# Nanobody mutations against UPF0102 protein HY044_01295

The target is UPF0102 protein HY044_01295 from the Patescibacteria group.

Target sequence: MKQENKLKGSKGENIARVYLQNKGYKIIDQNFENKFGELDLIMSKENTLIFIEVKLKTGDDFGSPEEMINSHKLRQIQNTGVSYLQKFPEIDNLYAQKQIDAVCIVLGPKGKVIRINHYENITF

Starting nanobody, numbered sequentially like the target: QVQLQESGGGLVQPGGSLRLSCAASGSISGMIFNGWYRQDPGKGRELVALIFRNDATGYAGSVKGRFTISRDNAKNTVYLEMSSLKPEDTAVYYCNALIRLSSSDRKKFWGQGTQVTVSS

Folding the sequences together gives this model.
């Protein structure tokens, strides 16, 4: 269970990273965790630092990946992001703008990507 | 487990130039940024310049326009090109690296330092 979920999370993050890199985003850091929560991908584009939440579902999973992103999760990401920036002021100082995005991925048979949706600057 | 080795320091006259090098060895996967810091005798260490994995750079106001940080990924080496040097640039210069070691562990690694002395 834990190992399978870790492999799914890592696969989703790799798909999202490549997708966003093709859109001109650049990787800064990834897979940060502390007592407040986790940050999946930390990327930049122009003057903006972006915390990317990645959700992945397969065809046999119930619901959509978008349903896993709610106000509680957004608050967790916000708190963890603040902690990250306080710990690494060099990164905070380089980027004037900060935002939280989501990348939602649905896989089909044999791991084929059915869809990827990128939601910029999410709020609730 | 990352080791950083500075070189290129020395004695130079005001208005002169030097190039500092910082060669990295060991596991550098997970590198987030490299930096140059300097320390005057009896004072705290101050940031001089940063270069990030995405090639973004930052500079202290006192060196902007005179110093340039760059990276050669093939040699795992970061450079600080210093020009128009002033006596107030006299310091021990340290390179560092911020490296992600695990999801909960990021660590700064430091070199041993190299002396730069600017005097007539």
């Amino acid at each position: 269970m834990k190992q399978e979920n870790k492999l799914k999370g890592s696969k989703g993050e790799n798909i999202a990273r490549v997708y966003l890199q093709n859109k001109g985003y650049k990787i800064i850091d990834q897979n940060f965790e502390n007592k407040f929560g986790e940050l999946d991908l930390i990327m930049s584009k122009e003057n903006t630092l972006i915390f990317i939440e990645v959700k992945l579902k397969t065809g046999d999973d119930f619901g959509s990946p978008e349903e896993m992103i709610n106000s509680h999760k957004l608050r967790q990401i916000q708190n963890t992001g603040v902690s990250y920036l306080q710990k690494f002021p060099e990164i905070d100082n380089l980027y004037a703008q900060k935002q939280i995005d989501a990348v939602c991925i649905v896989l089909g048979p044999k791991g084929k990507v059915i869809r990827i949706n990128h939601y910029e600057n999410i709020t609730f | 487990q990352v080791q950083l080795q500075e070189s290129g320091g020395g004695l130079v006259q005001p208005g002169g130039s030097l190039r500092l090098s910082c060669a990295a060895s060991g596991s550098i996967s997970g590198m987030i940024f490299n930096g140059w810091y300097r320390q005057d005798p009896g004072k705290g260490r101050e940031l001089v310049a940063l270069i990030f994995r995405n090639d973004a750079t930052g500079y202290a106001g006192s060196v902007k326009g005179r110093f340039t940080i760059s990276r050669d990924n093939a040699k795992n080496t970061v450079y600080l090109e210093m020009s128009s040097l002033k006596p107030e640039d006299t310091a021990v210069y340290y390179c560092n690296a911020l490296i992600r070691l695990s999801s909960s562990d990021r660590k700064k690694f430091w070199g041993q330092g190299t002396q730069v002395t600017v005097s007539s």

All structures and binding outcomes here are computed predictions, untested by experiment.

## R53V, R100N and S103N

Problem: In the model, do these binder mutations tighten or loosen the complex?

Solution: They loosen it, so the starting design remains the incumbent. In CDR3, N100 gains hydrogen bonds to target D29 and the Q30 backbone. N103 keeps the backbone bond to target E33 but loses serine's additional hydrogen bond. V53 in CDR2, like arginine, only grazes the target. No single cause can be isolated.

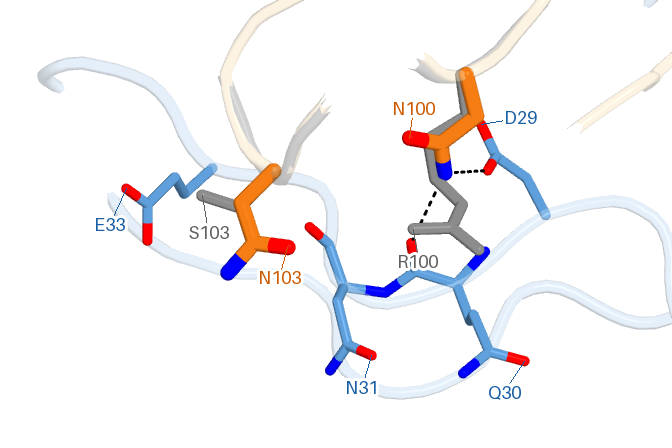
S103N and R100N near target D29, Q30, N31 and E33, with old side chains gray, new ones orange and target residues blue. Here and below, any dashes link polar atoms that lie close in one sampled model; the discussion ignores those that don't recur across predictions.

## R106H

Problem: Is this mutant predicted to gain or lose affinity?

Solution: It loses predicted affinity and is dropped. Binder R106 forms a salt bridge with target D29, bonds to the Q30 backbone and rests against F32 and F88. Histidine keeps the aromatic contacts and hydrogen-bonds to D29, but loses the salt bridge and the Q30 bond. Arginine's reach and charge probably both matter.

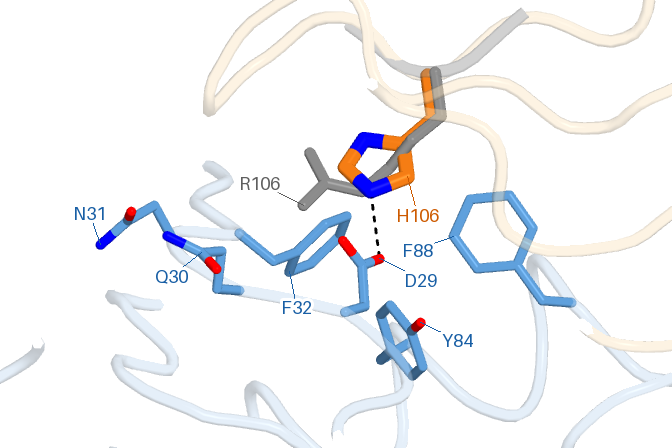
R106H near target D29, Q30, F32 and F88.

## F33S and S103Y

Problem: Does this pair improve or worsen modelled binding?

Solution: It worsens it, and the incumbent stands. Serine in CDR1 gives up phenylalanine's contact with target E90, and binder Y37 loses its hydrogen bond to that glutamate. Y103 adds contacts with target K6 and N31 while keeping only the backbone bond to E33. The weakened hold on E90 may outweigh the added surface.

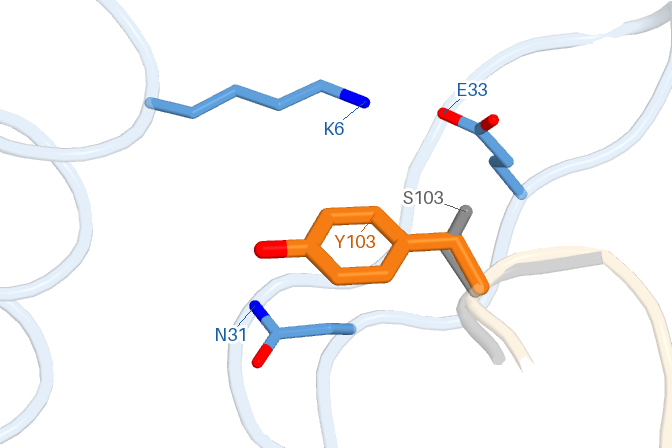
S103Y near target K6, N31 and E33.

## L50N and R106V

Problem: Suppose both are introduced. What happens to predicted binding?

Solution: It falls sharply, and the pair is rejected. The model cannot place this mutant reliably, so its contacts are unknown. In the incumbent, L50 in CDR2 lies against target E90 and R106 pairs with D29. Valine cannot supply that charge, though either mutation could contribute.

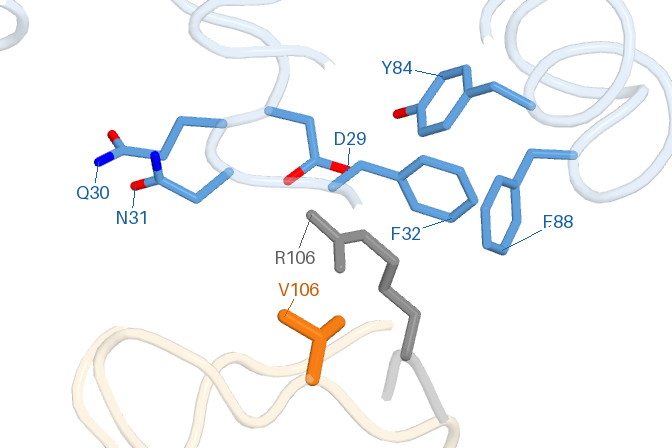
R106V near target D29, F32 and F88, with the mutant laid onto the earlier pose.

## T57W, S103H and R106F

Problem: How do these alter modelled recognition of the target?

Solution: Recognition becomes much worse, and none is kept. No dependable arrangement emerges. Phenylalanine might suit target F32 and F88, but cannot replace arginine's salt bridge to D29. Larger rings also arrive at binder 57, which skims target L94, and 103, beside target E33, so the cause stays unresolved.

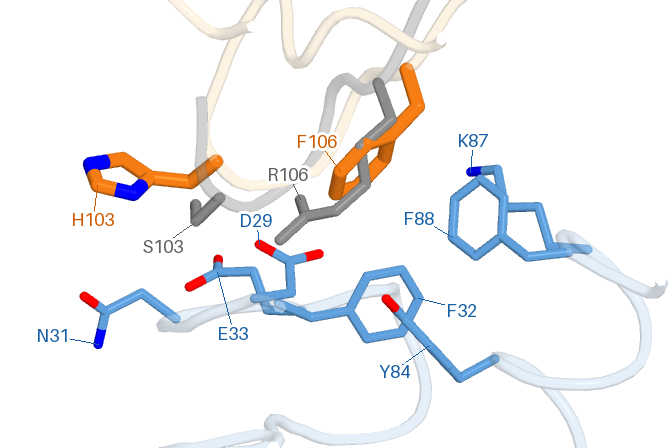
R106F and S103H near target D29, F32, E33 and F88.

## S104E

Problem: S104E is predicted to impair recognition. True?

Solution: Not true; predicted recognition stays about level, and the incumbent is retained. Serine in CDR3 hardly reaches target E33. Glutamate makes contact but brings like charges together, while binder S103 loses its packing there. These effects may cancel, or the position may matter little.

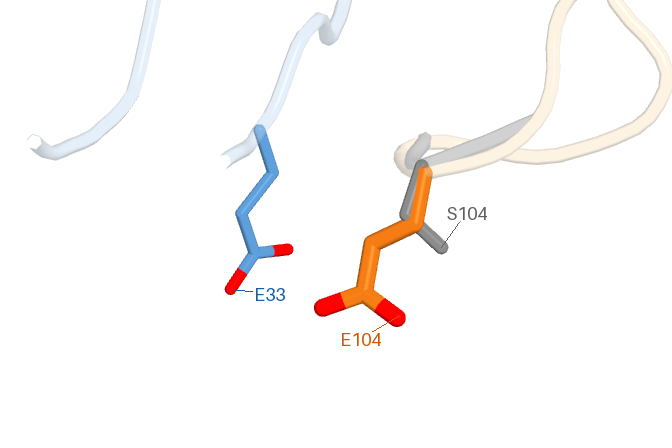
S104E beside target E33.

## L98G

Problem: Does L98G tighten or loosen the computed complex?

Solution: It loosens it greatly and is discarded, with no trustworthy binding geometry. Binder L98 in CDR3 sits against F88 in a target loop. Glycine removes that hydrophobic side chain and frees the backbone, so lost packing, a floppier CDR3 or both could be responsible.

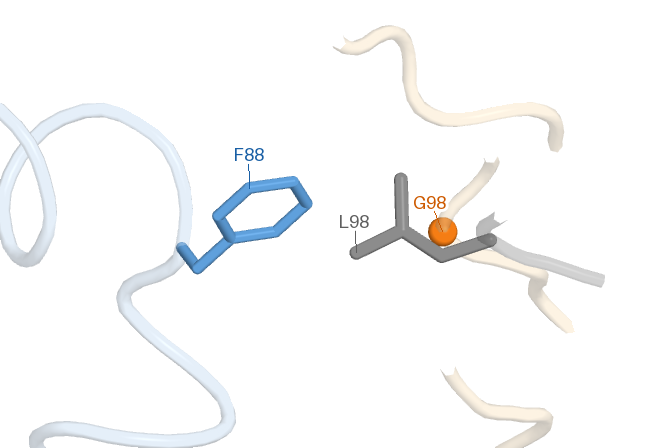
L98G beside target F88.

## N54S and S103A

Problem: Does predicted affinity rise or fall with this pair?

Solution: It rises, and the mutant becomes the incumbent. In CDR2, S54 trades asparagine's hydrogen bonds with target S44 and Y95 for one to the I27 backbone, and still touches K26. A103 keeps the backbone bond to target E33, suggesting that serine's hydroxyl is dispensable. Binder F33 loses contact with target E90. Neither mutation can claim the gain alone.

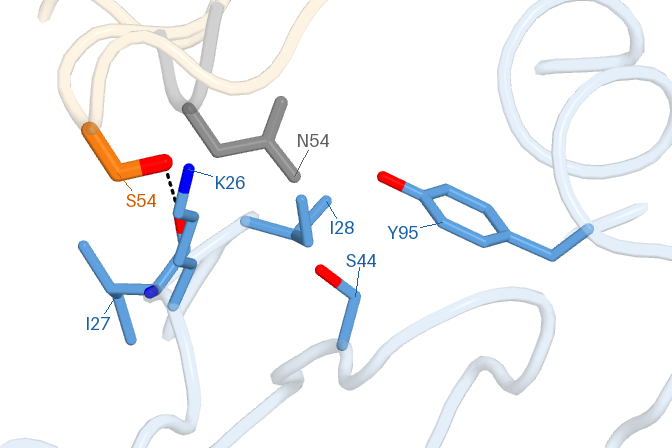
N54S near target K26, I27, S44 and Y95.

## L98W, R100M and A103L

Problem: Do these CDR3 mutations improve or worsen predicted binding?

Solution: They worsen it severely and are dropped. The mutant's placement is uncertain. Methionine cannot keep the salt bridge that R100 makes with target D29 in this incumbent. Tryptophan and leucine add bulk beside target F88 and E33 respectively, so crowding is also plausible.

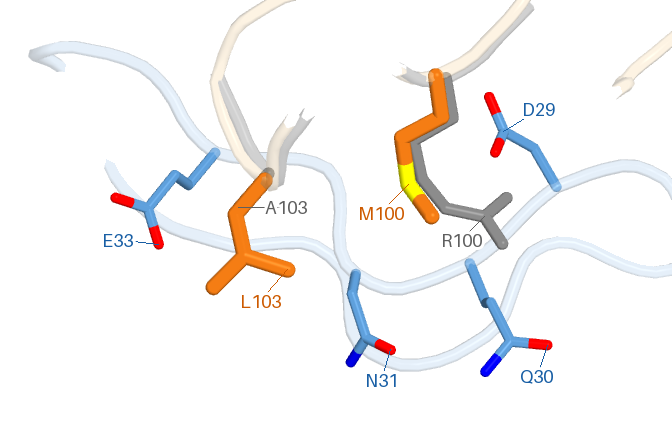
A103L and R100M near target D29, Q30, N31 and E33.

## A56Y

Problem: What happens to modelled binding if A56Y is introduced?

Solution: It decreases, so alanine stays. This CDR2 residue exchanges its contact with target K26 for one with Y95, and binder F33 regains target E90. The contacts do not clearly explain the loss, although the large ring may disturb how CDR2 sits.

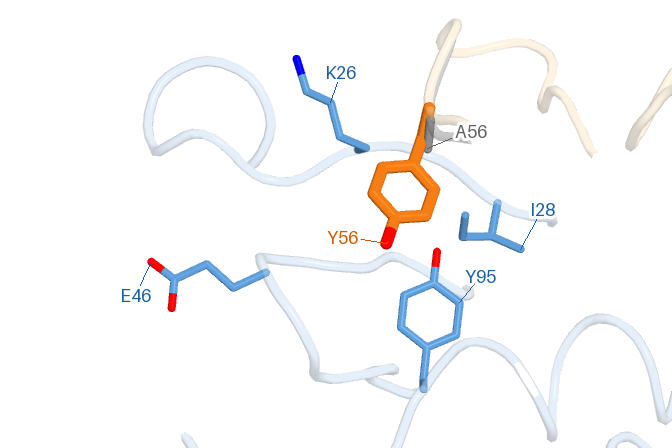
A56Y near target K26, I28 and Y95.

## F52V

Problem: How does F52V alter predicted recognition?

Solution: Recognition improves, making this the incumbent. Phenylalanine in CDR2 touches target I28, I91 and L94; valine keeps I28 and L94. Binder F33 regains target E90, R53 meets I27, and S54 switches its hydrogen bond from I27 to Y95, while binder Y37 and L50 each lose some packing. A smaller hydrophobic residue perhaps lets its neighbours settle better.

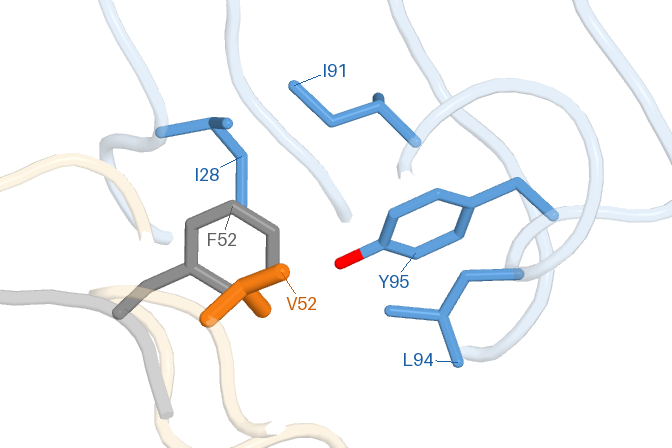
F52V near target I28, I91, L94 and Y95.

## R53H and R106Q

Problem: This pair would impair recognition in the model. True?

Solution: True, markedly, and it is rejected. H53 loses arginine's contact with target I27. Q106 still lies against target F32 and F88 but loses the D29 salt bridge and Q30 bond, while binder S54 releases target Y95. Binder R100 takes up a salt bridge with D29, apparently without compensating.

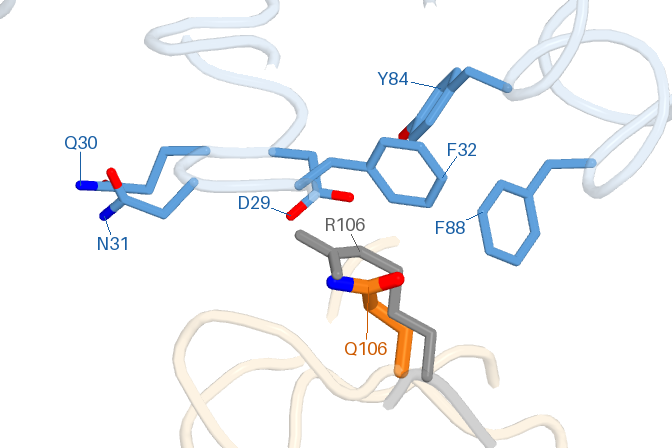
R106Q near target D29, Q30, F32 and F88.

## R53Y, R100T and K108N

Problem: Is the modelled complex tighter or looser with these?

Solution: It is far looser, and the incumbent holds. Y53 loses target I27, and T100 exchanges bonds to the target's Q30 and N31 backbone for one to D29. N108 in CDR3 forfeits lysine's salt bridge with target E90, and binder S54 loses its bond to Y95. Removing three positive charges plausibly hurts against this acidic surface.

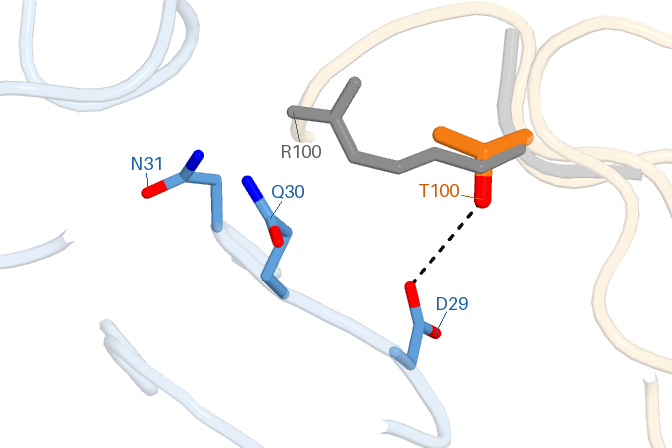
R100T near target D29, Q30 and N31.

## I32F, A56M and G58Y

Problem: Is this mutant expected to gain or lose affinity?

Solution: It loses much of its predicted affinity and is discarded. The model finds no convincing placement. In the incumbent, I32 in CDR1 touches target D29, while A56 and G58 in CDR2 brush target L94. All three become bulkier, so crowding is a reasonable but unproven explanation.

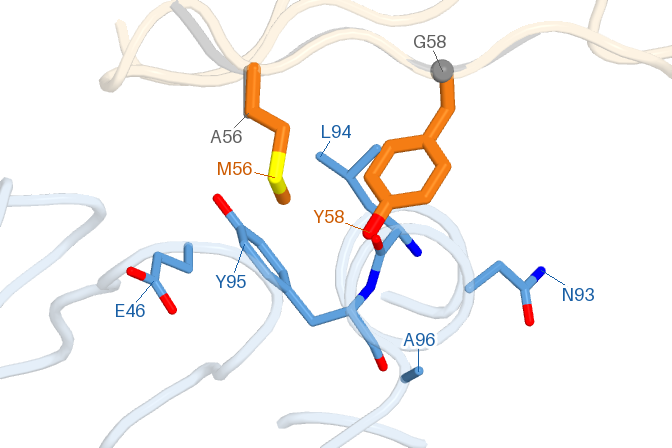
G58Y and A56M near target L94 and Y95, with the mutant laid onto the earlier pose.

## F33R, V52W and S54Y

Problem: Is computed binding better or worse with these?

Solution: It is worse, so none is kept. Binder R33 gains a salt bridge to target E90, W52 bonds to the I28 backbone but leaves L94, and Y54 bonds to R17 instead of Y95. Binder L50 and R53 lose target E90 and I27 respectively. The larger rings may shift the binder enough to offset its new bonds.

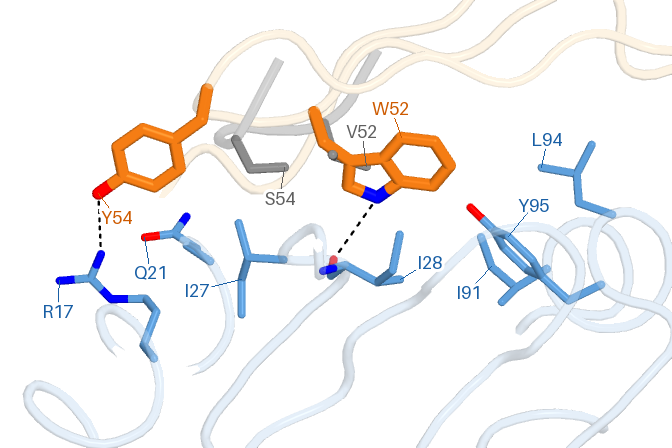
V52W and S54Y near target R17, I27, I28 and I91, with the old binder laid onto the new pose.

## V52A, S54D and S104A

Problem: With all three introduced, what happens to predicted binding?

Solution: It increases, and this mutant takes over as incumbent. Binder D54 hydrogen-bonds to target S44 as well as Y95 and nestles against K26 and I28. A52 makes only faint contact, but binder L50 and A56 now reach target L94 and Y95 respectively. A104, like serine, scarcely meets target E33. Alanine 52 may make room for the aspartate, though their effects are not separated.

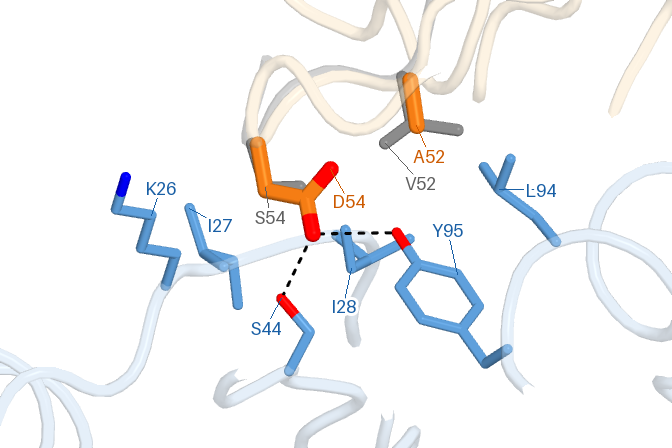
S54D and V52A near target K26, I28, S44, L94 and Y95.

## A52K, R53K and G58P

Problem: How do these CDR2 mutations alter computed recognition?

Solution: Recognition deteriorates greatly, and they are dropped. With no reliable structure, the reasons are tentative. K52 would put a charge near hydrophobic target L94, K53 replaces an arginine resting on target I27 and I28, and P58 restricts a previously flexible backbone.

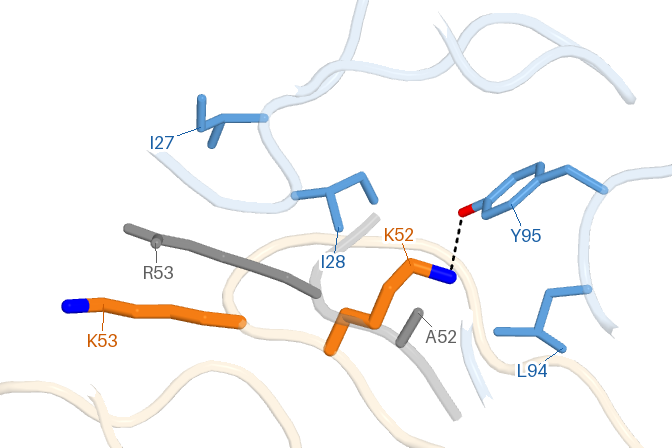
A52K and R53K near target I27, I28, L94 and Y95.

## A52M, R53I and A103S

Problem: These mutations are predicted to impair recognition. True?

Solution: Not true; predicted recognition holds roughly steady, and the incumbent stays. Binder M52 touches target I28, I91, L94 and Y95, I53 keeps I28, and S103 restores a hydrogen bond to E33. Binder R100 swaps its bond to target Q30 for a D29 salt bridge, while binder L50 and D54 lose some packing. Gains and losses may balance.

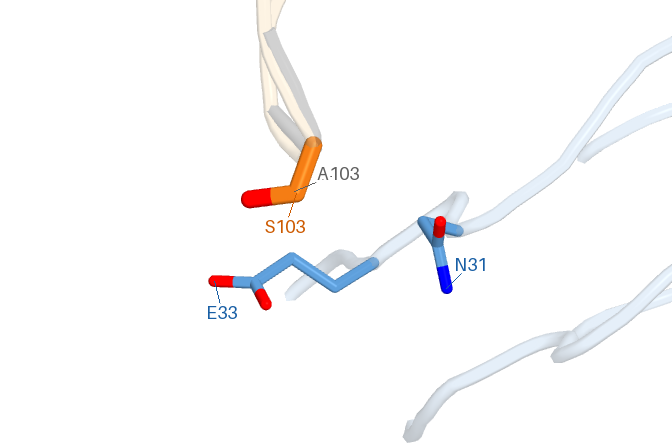
A103S near target N31 and E33.

## What the target wants from a binder

The best design carries F52A, N54D, S103A and S104A. It is predicted to bind far better than the start, with a confidently modelled interface.

Final sequence: QVQLQESGGGLVQPGGSLRLSCAASGSISGMIFNGWYRQDPGKGRELVALIARDDATGYAGSVKGRFTISRDNAKNTVYLEMSSLKPEDTAVYYCNALIRLSAADRKKFWGQGTQVTVSS

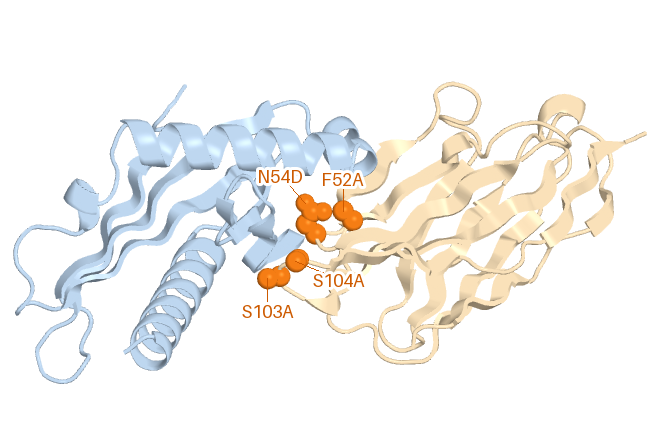
The final complex, with the target pale blue, the binder pale orange and side chains that differ from the start as orange spheres.

The predictions favor positive charge facing the target's acidic residues. Binder R106 pairs with target D29 while lying against F32 and F88, and every mutant replacing it fares worse. Binder K108 pairs with target E90, supported by binder F33, Y37 and L50, although its importance is not tested alone. Binder L98 supplies hydrophobic packing against target F88, and position 103 bonds to target E33 through its backbone, so alanine suffices.

In CDR2, the predictions favor a small residue at 52, though flexible methionine is tolerated in combination. They also favor a short polar side chain at 54, with aspartate reaching target S44 and Y95, and alanine at 56. They argue against glycine at 98, removing R106, and large rings at 52 or 56. Extra contacts alone do not ensure better predicted binding.